Engineer: The target is a PadR family transcriptional regulator from a Candidatus Bathyarchaeota archaeon: MKPELKPTVQERSLKAFLDLAILCALTDHPMTGYEINRLFLKKHRIFIGPSTIYSKLTSMERKGWIECIRNKAGRVYGLTEKGRKIAAKMADITREIQGFIRIMLKCRD

The starting antibody Fv, numbered sequentially along its heavy (H:) and light (L:) chains, with target residues left unprefixed, is: VH: EVQLVESGGGLVQPGGSLRLSCAASGFTFSSYYMHWVRQAPGKGLEWVGLIRLDYGITIYDPKFQDRATISADNSKNTAYLQMNSLRAEDTAVYYCARGEATLMDYWGQGTLVTVSS VL: DIQMTQSPSSLSASVGDRVTITCRASRDISNRLNWYQQKPGKAPKVLIYYTDRLEEGVPSRFSGSGSGTDYTLTISSLQPEDFATYYCLQTDDSSQTFGQGTKVEIK

Backbone model:
């Protein structure tokens, strides 16, 4: 366990909201699961195991947020219209998450 | 209200060409894929291909790859299917359908193409 | 190049019957399988996507199941409006393939 709390919080937060983070990643362009993993490593310096990424992608596909399209680069994931609508509300979703986290983690009351 | 109206069907000679139109309204055209699906009389459905309407990227069933062209004019909210070198077995009702790449959620009523002498 | 085989090609059933239609893919399609309904003279409409996800507005008597190469559409209690032809569609490959169809007729 690292003694510094900040890196642990960032990793736990990314994993807790991994579906939302994947939605955001896919707003720019479709990506493979490998490209999504590389993006998180480069942008956040957080490694998410391949099985965790693909498990999340599968659950998101079942929800209809994303779809898988095969091309020359392999299996590429992109947002559906439902996924784009959720991504468009991300500012509101973030506000709700922040509000609940403040309540949930409020000590001494 | 979503509407898709195919046109351009009719009688065509063997060896000839067809160009079908799919006029769309009631939704943001460029946000979707458009598929083409055909059905010979008394037969099942056959997927021809699709286009990603914002980028123009196309995918075809290999059976049609060498003689079909799917395109779109976003200024007219219209997708097109061009097929060349027609044969009698190309006689079918041709449908356009919008949706995601993997889900056709709204279909037109189809236009009949007859390939006969 | 995925082959999709539906069974049966046709069936006769009475209102209230449980109806089961199967599709078999020539390879594992990882649950990327949709079901469409087509009534005579009409365009198809989607019932189920991704094996078991019911499209909005579709009655709950329709359900889907399966995995790998074998998939099933079930109508738990057949209604008069359900007499139609049913098609599966695999979407795992870039080139999508319909099954040949299953005609459900009134007995």
């Amino acid at each position: 366990m690292k003694p510094e709390l900040k890196p642990t919080v960032q990793e736990r937060s990314l994993k807790a909201f991994l579906d939302l983070a994947i939605l955001c990643a896919l707003t720019d362009h479709p990506m493979t699961g490998y490209e999504i993993n590389r993006l998180f490593l480069k942008k956040h310096r957080i490694f998410i195991g391949p099985s965790t990424i693909y498990s999340k992608l599968t659950s998101m596909e079942r929800k209809g947020w994303i779809e898988c399209i095969r091309n020359k680069a392999g299996r590429v994931y992109g947002l559906t219209e439902k996924g784009r609508k959720i991504a468009a509300k991300m500012a509101d979703i973030t506000r709700e998450i922040q509000g609940f986290i403040r309540i949930m983690l409020k000590c001494r009351d | 209200e979503v509407q898709l109206v195919e046109s351009g069907g009719g009688l065509v000679q063997p060896g000839g060409s067809l160009r079908l139109s799919c006029a769309a309204s009631g939704f943001t055209f460029s946000s979707y894929y458009m598929h083409w699906v055909r059905q010979a009389p008394g037969k099942g459905l056959e997927w021809v291909g699709l286009i990603r309407l914002d980028y123009g990227i196309t995918i075809y069933d290999p059976k049609f790859q060498d003689r079909a062209t799917i395109s779109a004019d976003n200024s007219k909210n219209t997708a097109y299917l061009q097929m060349n070198s027609l044969r009698a077995e190309d006689t079918a009702v041709y449908y356009c359908a919008r949706g995601e790449a993997t889900l056709m959620d709204y279909w037109g009523q189809g236009t009949l193409v007859t390939v006969s002498s | 190049d995925i082959q999709m085989t539906q069974s049966p090609s046709s069936l006769s059933a009475s209102v209230g019957d449980r109806v089961t239609i199967t599709c078999r893919a020539s390879r594992d399609i990882s649950n990327r399988l949709n079901w469409y309904q087509q009534k005579p003279g009409k365009a198809p409409k989607v019932l189920i996507y991704y094996t078991d996800r019911l499209e909005e507005g579709v009655p709950s008597r329709f359900s889907g199941s399966g995995s790998g190469t074998d998939y099933t559409l079930t109508i738990s209690s057949l209604q008069p409006e359900d007499f139609a032809t049913y098609y599966c569609l695999q979407t795992d490959d870039s080139s999508q393939t319909f099954g040949q169809g299953t005609k459900v007729e009134i007995k």

Analyst: All structures and binding effects here are computed rather than measured, and may be mistaken.

Engineer: The first design pairs H:I59V with L:R32L. H:I59 in CDR-H2 grazes I69, while L:R32 in CDR-L1 forms a salt bridge with E61, rests against C68 and lies near R75. Is it predicted to outbind the starting baseline?

Analyst: No, it falls far short, with no reliable pose. Losing the salt bridge is a plausible cause, but the two substitutions cannot be separated.

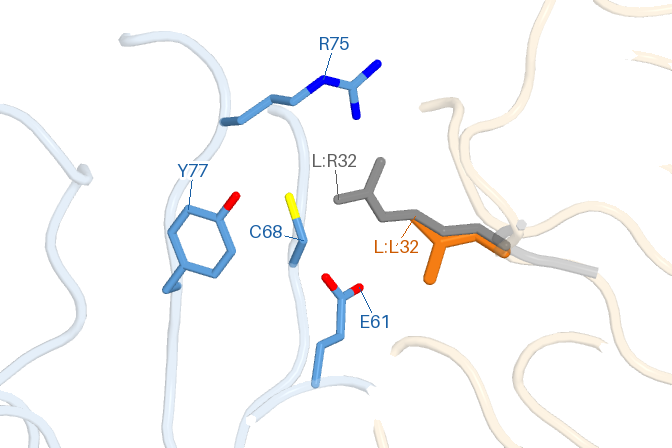
L:R32L is overlaid on the baseline pose near E61, C68, R75 and Y77, with the old side chain gray, the new one orange and target residues blue. The close-ups each come from a single predicted structure, whose polar contacts are dashed; the text goes by what most predictions agree on, which may be fewer bonds.

Engineer: H:E100 in CDR-H3 lies against T80 and E81, hydrogen-bonds to the E81 backbone and sits near acidic E67. L:D52 in CDR-L2 forms a salt bridge with R62. True or false: H:E100D with L:D52N would improve predicted binding.

Analyst: False, it does much worse, and its placement is uncertain. The shorter aspartate may miss the E81 backbone, and neutral asparagine cannot form a salt bridge. Either could matter.

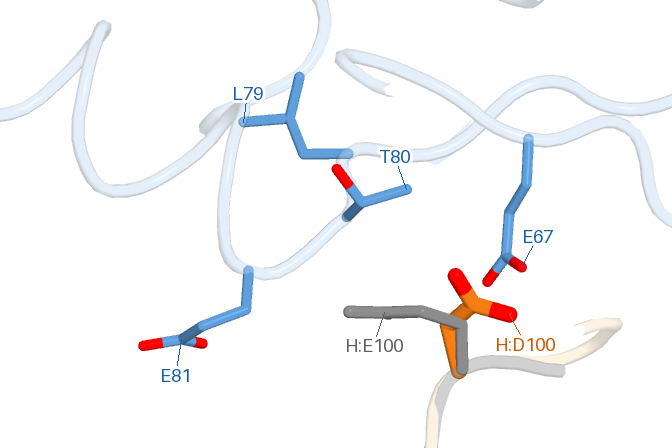
H:E100D is overlaid on the baseline pose beside E67, L79, T80 and E81.

Engineer: L:S95 in CDR-L3 has no consistent target contact. Describe the predicted binding consequence of L:S95P.

Analyst: Improvement. This becomes the baseline. Proline makes no consistent contact either, but H:R52 now meets P30 and leaves positive R84, while H:E100 and H:D105 come near acidic E81. Proline may steady the loop, though the contacts do not establish that.

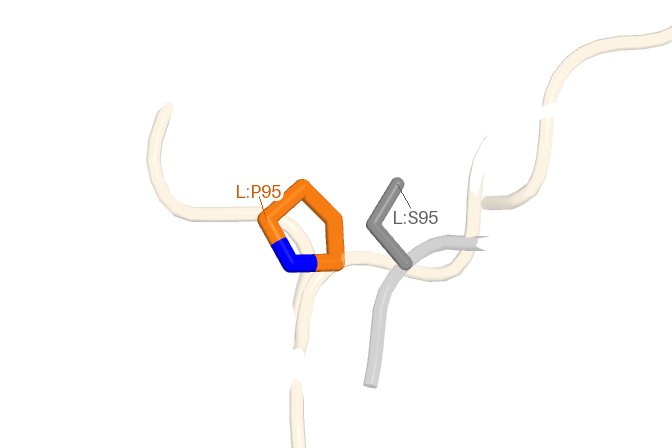
L:S95P is shown with no target residue close enough to draw.

Engineer: In the same loop, L:D92 holds R75 through a salt bridge and a backbone hydrogen bond. Is L:D92P expected to strengthen binding?

Analyst: No, predicted binding is far weaker, and no convincing pose emerges. Proline removes the charge and constrains the backbone, probably disrupting both links.

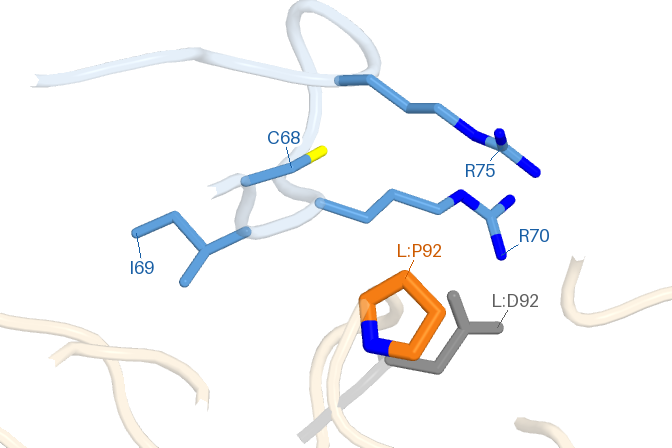
L:D92P is shown with C68, I69, R70 and R75.

Engineer: H:Y55 in CDR-H2 meets a target loop, leaning on H29 and hydrogen-bonding to the D28 backbone. Does H:Y55R outperform the baseline in predicted binding?

Analyst: No, it underperforms badly and cannot be placed reliably. Flexible, charged arginine is probably a poor replacement for a flat ring against this loop.

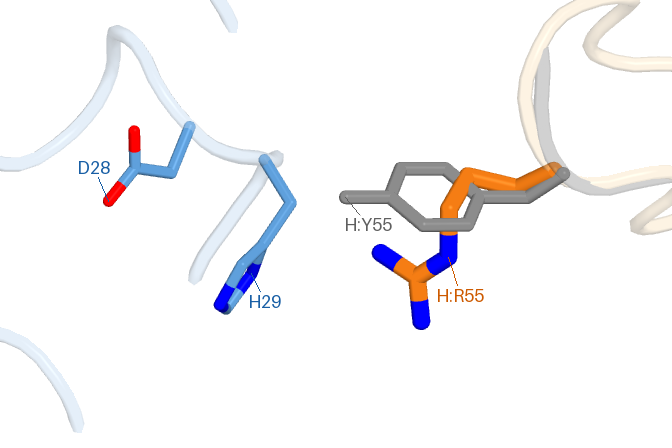
H:Y55R is overlaid on the baseline pose beside D28 and H29.

Engineer: L:Y50 in CDR-L2 rests on the helical residues E61 and R62. True or false: L:Y50V would beat the baseline in modelled binding.

Analyst: False, it falls far behind, without a dependable pose. Valine is probably too small to cover the surface that tyrosine spans.

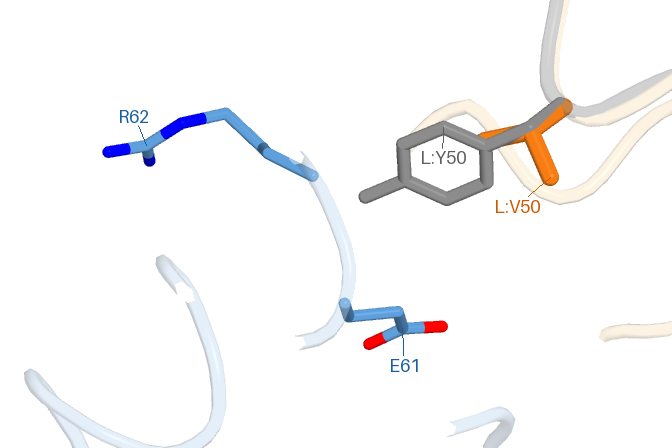
L:Y50V is shown with E61 and R62.

Engineer: L:D92R replaces the aspartate that pairs with R75. What is the predicted effect on binding?

Analyst: Decline. It is a large one, leaving the pose unresolved. The charge reversal likely turns attraction to R75 into repulsion.

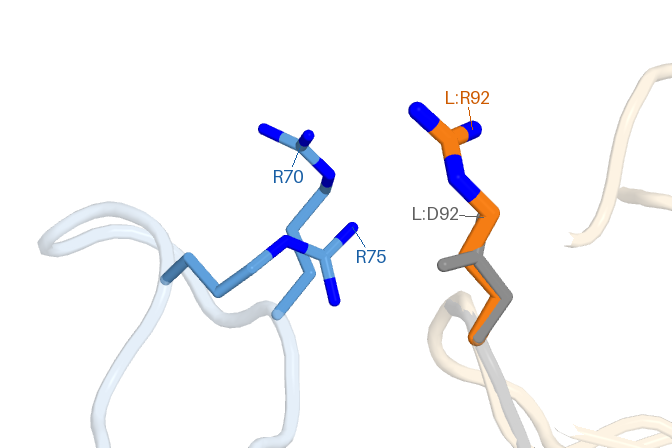
L:D92R is overlaid on the baseline pose near R70 and R75.

Engineer: H:I59 brushes I69 and N71, and H:D105 in CDR-H3 sits near the like-charged E81. Do H:I59T and H:D105T together strengthen the predicted hold?

Analyst: Yes, and both join the baseline. Neither threonine keeps a regular target contact. L:D92 and L:S94 gain backbone-to-backbone hydrogen bonds with R70, and H:R52 meets H29, while H:A101 leaves I69. Less repulsion from E81 may help, but neither substitution can be credited alone.

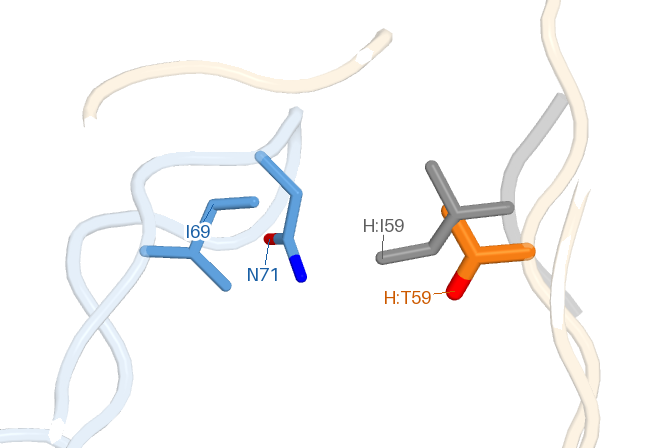
H:I59T is shown with I69 and N71.

Engineer: H:T58 in CDR-H2 makes no lasting contact with the target. Is H:T58I predicted to bind better than the baseline?

Analyst: Yes, it outperforms and is carried forward. Isoleucine makes no lasting contact either, but H:Y55 gains packing against D28, H29 and P30 as H:R52 withdraws from H29 and P30. The benefit seems indirect, perhaps through a repositioned CDR-H2.

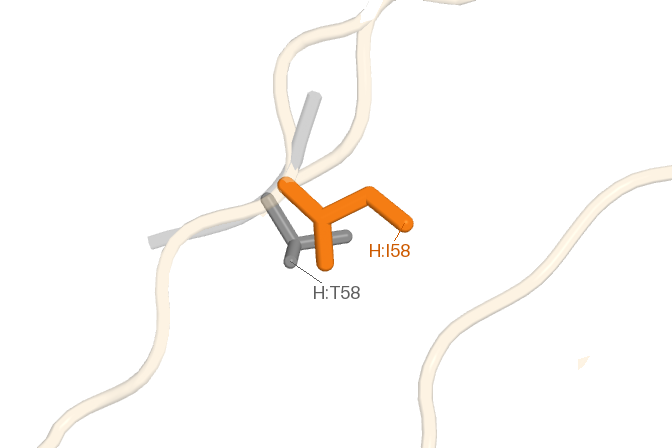
H:T58I is shown with no target residue within drawing range.

Engineer: Its neighbor H:I57 sits against P30. True or false: H:I57F would improve on the baseline's computed binding.

Analyst: False, it underperforms. Phenylalanine contacts I69 instead. H:A101 and H:T102 gain packing, but H:Y55 loses D28, L:S94 loses I69, and L:D92 loses its backbone bond to R70. The larger ring may crowd CDR-L3 away from the target strand.

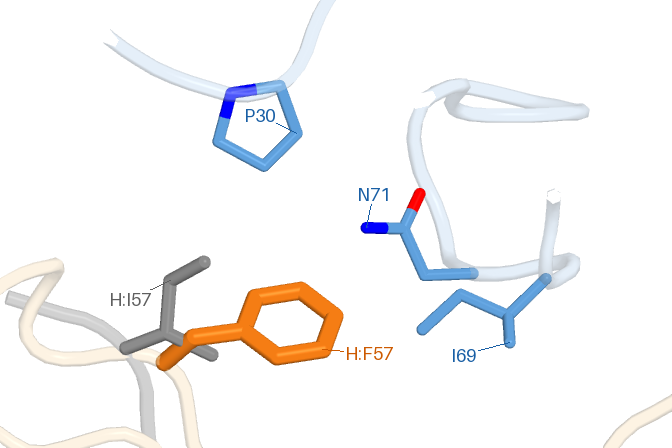
H:I57F is shown with P30, I69 and N71.

Engineer: H:L103 in CDR-H3 skims E67, while L:D93 in CDR-L3 lies along R70 and forms a salt bridge with it. Give a verdict on the predicted binding effect of H:L103R with L:D93Y.

Analyst: Decline. The arginine only grazes E81, and the tyrosine touches R70 without the salt bridge. L:D92 takes over that bridge but loses its backbone bond to R75, and L:S94 lets go of I69 and R70. A disturbed CDR-L3 may explain the drop, though either substitution could contribute.

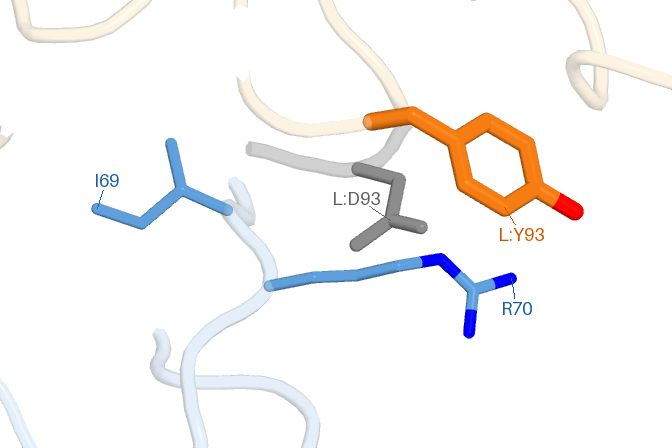
L:D93Y is shown with I69 and R70.

Engineer: H:Y55 now covers D28, H29 and P30 and hydrogen-bonds to R84. H:E100 still touches T80 and bonds to the E81 backbone. Does H:Y55F with H:E100P strengthen modelled binding?

Analyst: No, it gets much weaker. Phenylalanine keeps H29 and P30, and proline keeps T80, but both hydrogen bonds vanish. Contact with D28 goes too, as do H:I57's packing and some CDR-L3 contacts. The missing polar groups may matter, or proline may distort CDR-H3.

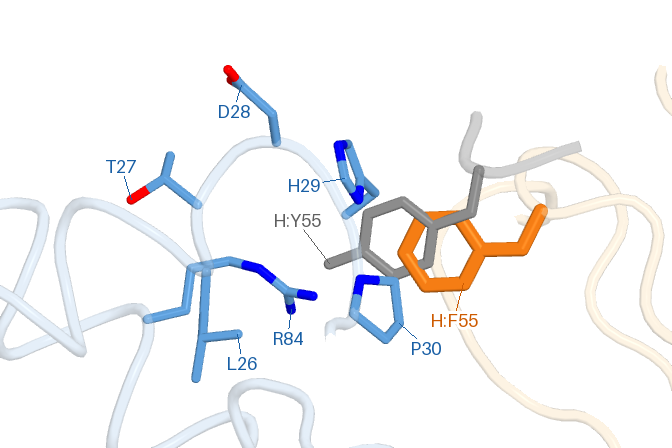
H:Y55F is shown with L26, T27, D28, H29, P30 and R84.

Engineer: L:D92 now bonds to the R70 backbone as well as holding R75. Is L:D92L predicted to outperform the baseline?

Analyst: No, it underperforms by a wide margin. Leucine keeps the R70 bond but loses both links to R75. Light-chain packing against C68 and I69 also goes, although H:E100 gains a salt bridge with R84. Since proline and arginine fare poorly here too, the pairing of aspartate with R75 appears important.

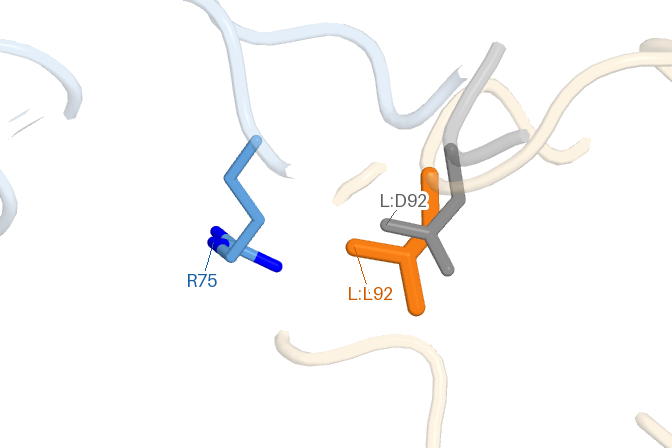
L:D92L is shown with R75.

Engineer: In this baseline, L:Y50 leans on E61. True or false: L:Y50R would give better predicted binding.

Analyst: False, it does worse. Arginine keeps the packing and adds a salt bridge with E61, yet H:Y55 loses D28 and P30. The local contacts do not explain the decline. Taken with valine, it suggests that tyrosine's shape suits this spot.

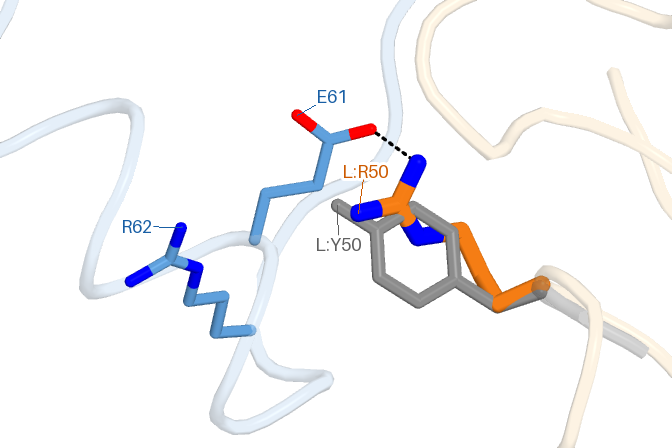
L:Y50R is shown with E61 and R62.

Engineer: H:T102 in CDR-H3 hydrogen-bonds to the strand residue E67 through both backbone and side chain. Sum up the expected binding consequence of H:T102Y.

Analyst: Decline. The drop is steep, and no trustworthy pose results. Tyrosine carries its hydroxyl much farther out, so it probably cannot fit where threonine reaches E67.

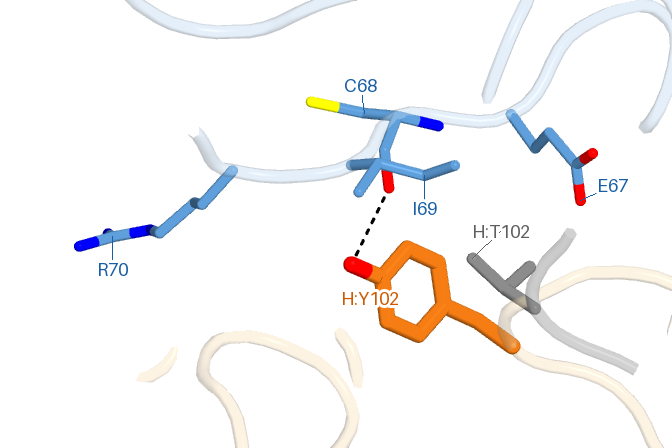
H:T102Y is shown with E67, C68, I69 and R70.

Engineer: L:R32 still pairs with E61 and rests against C68, near R75. Does L:R32K tighten the predicted grip?

Analyst: No, it loosens greatly. Lysine keeps the salt bridge and stays near R75 but loses C68. L:Y50 also loses E61, L:S94 loses I69, and L:D92 loses its backbone bond to R75. Charge alone seems insufficient, and arginine's broad, flat tip may support the surrounding contacts.

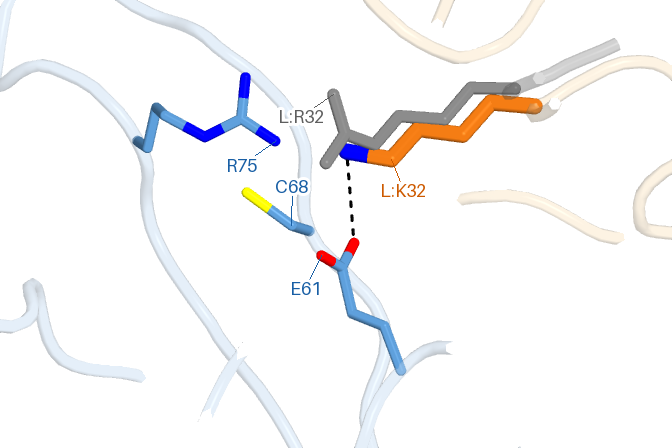
L:R32K is shown with E61, C68 and R75.

Engineer: Which design comes out best overall?

Analyst: The one carrying L:S95P, H:I59T, H:D105T and H:T58I. It is predicted to bind far better than the start, with a confidently modelled interface. Its sequence is: VH: EVQLVESGGGLVQPGGSLRLSCAASGFTFSSYYMHWVRQAPGKGLEWVGLIRLDYGIITYDPKFQDRATISADNSKNTAYLQMNSLRAEDTAVYYCARGEATLMTYWGQGTLVTVSS VL: DIQMTQSPSSLSASVGDRVTITCRASRDISNRLNWYQQKPGKAPKVLIYYTDRLEEGVPSRFSGSGSGTDYTLTISSLQPEDFATYYCLQTDDSPQTFGQGTKVEIK

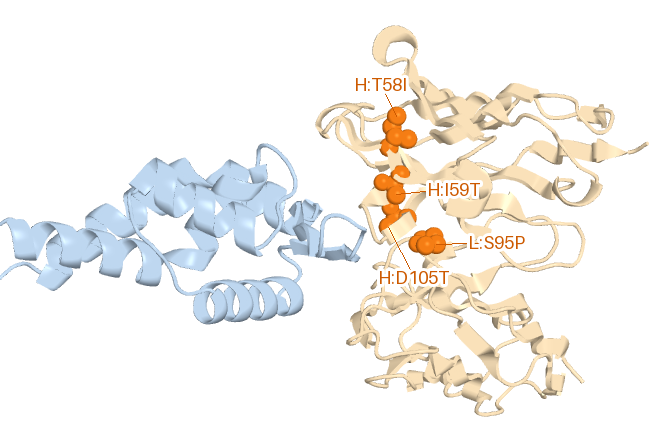
The whole final complex shows the target in pale blue and the binder in pale orange, with side chains that differ from the start as orange spheres.

Engineer: What does this target want from a binder?

Analyst: Along the target's strands, the predictions favor aspartate at L:92 for R75, probably another at L:93 for R70, and a small hydroxyl side chain at H:102 for E67. Backbone hydrogen bonds from both CDR3 loops reinforce these, while L:S94 and L:Q96 cover I69. At the E61 helix, they favor arginine at L:32 and tyrosine at L:50. The loop from D28 to P30 suits tyrosine at H:55 and isoleucine at H:57. Glutamate at H:100 looks worth keeping, though it is only changed alongside other substitutions.

The predicted gains come from positions with little direct contact, possibly by shaping loops or easing repulsion. The predictions disfavor removing the charge facing R75, enlarging H:57 or H:102, replacing the contacting tyrosines, and treating lysine as equivalent to arginine at L:32.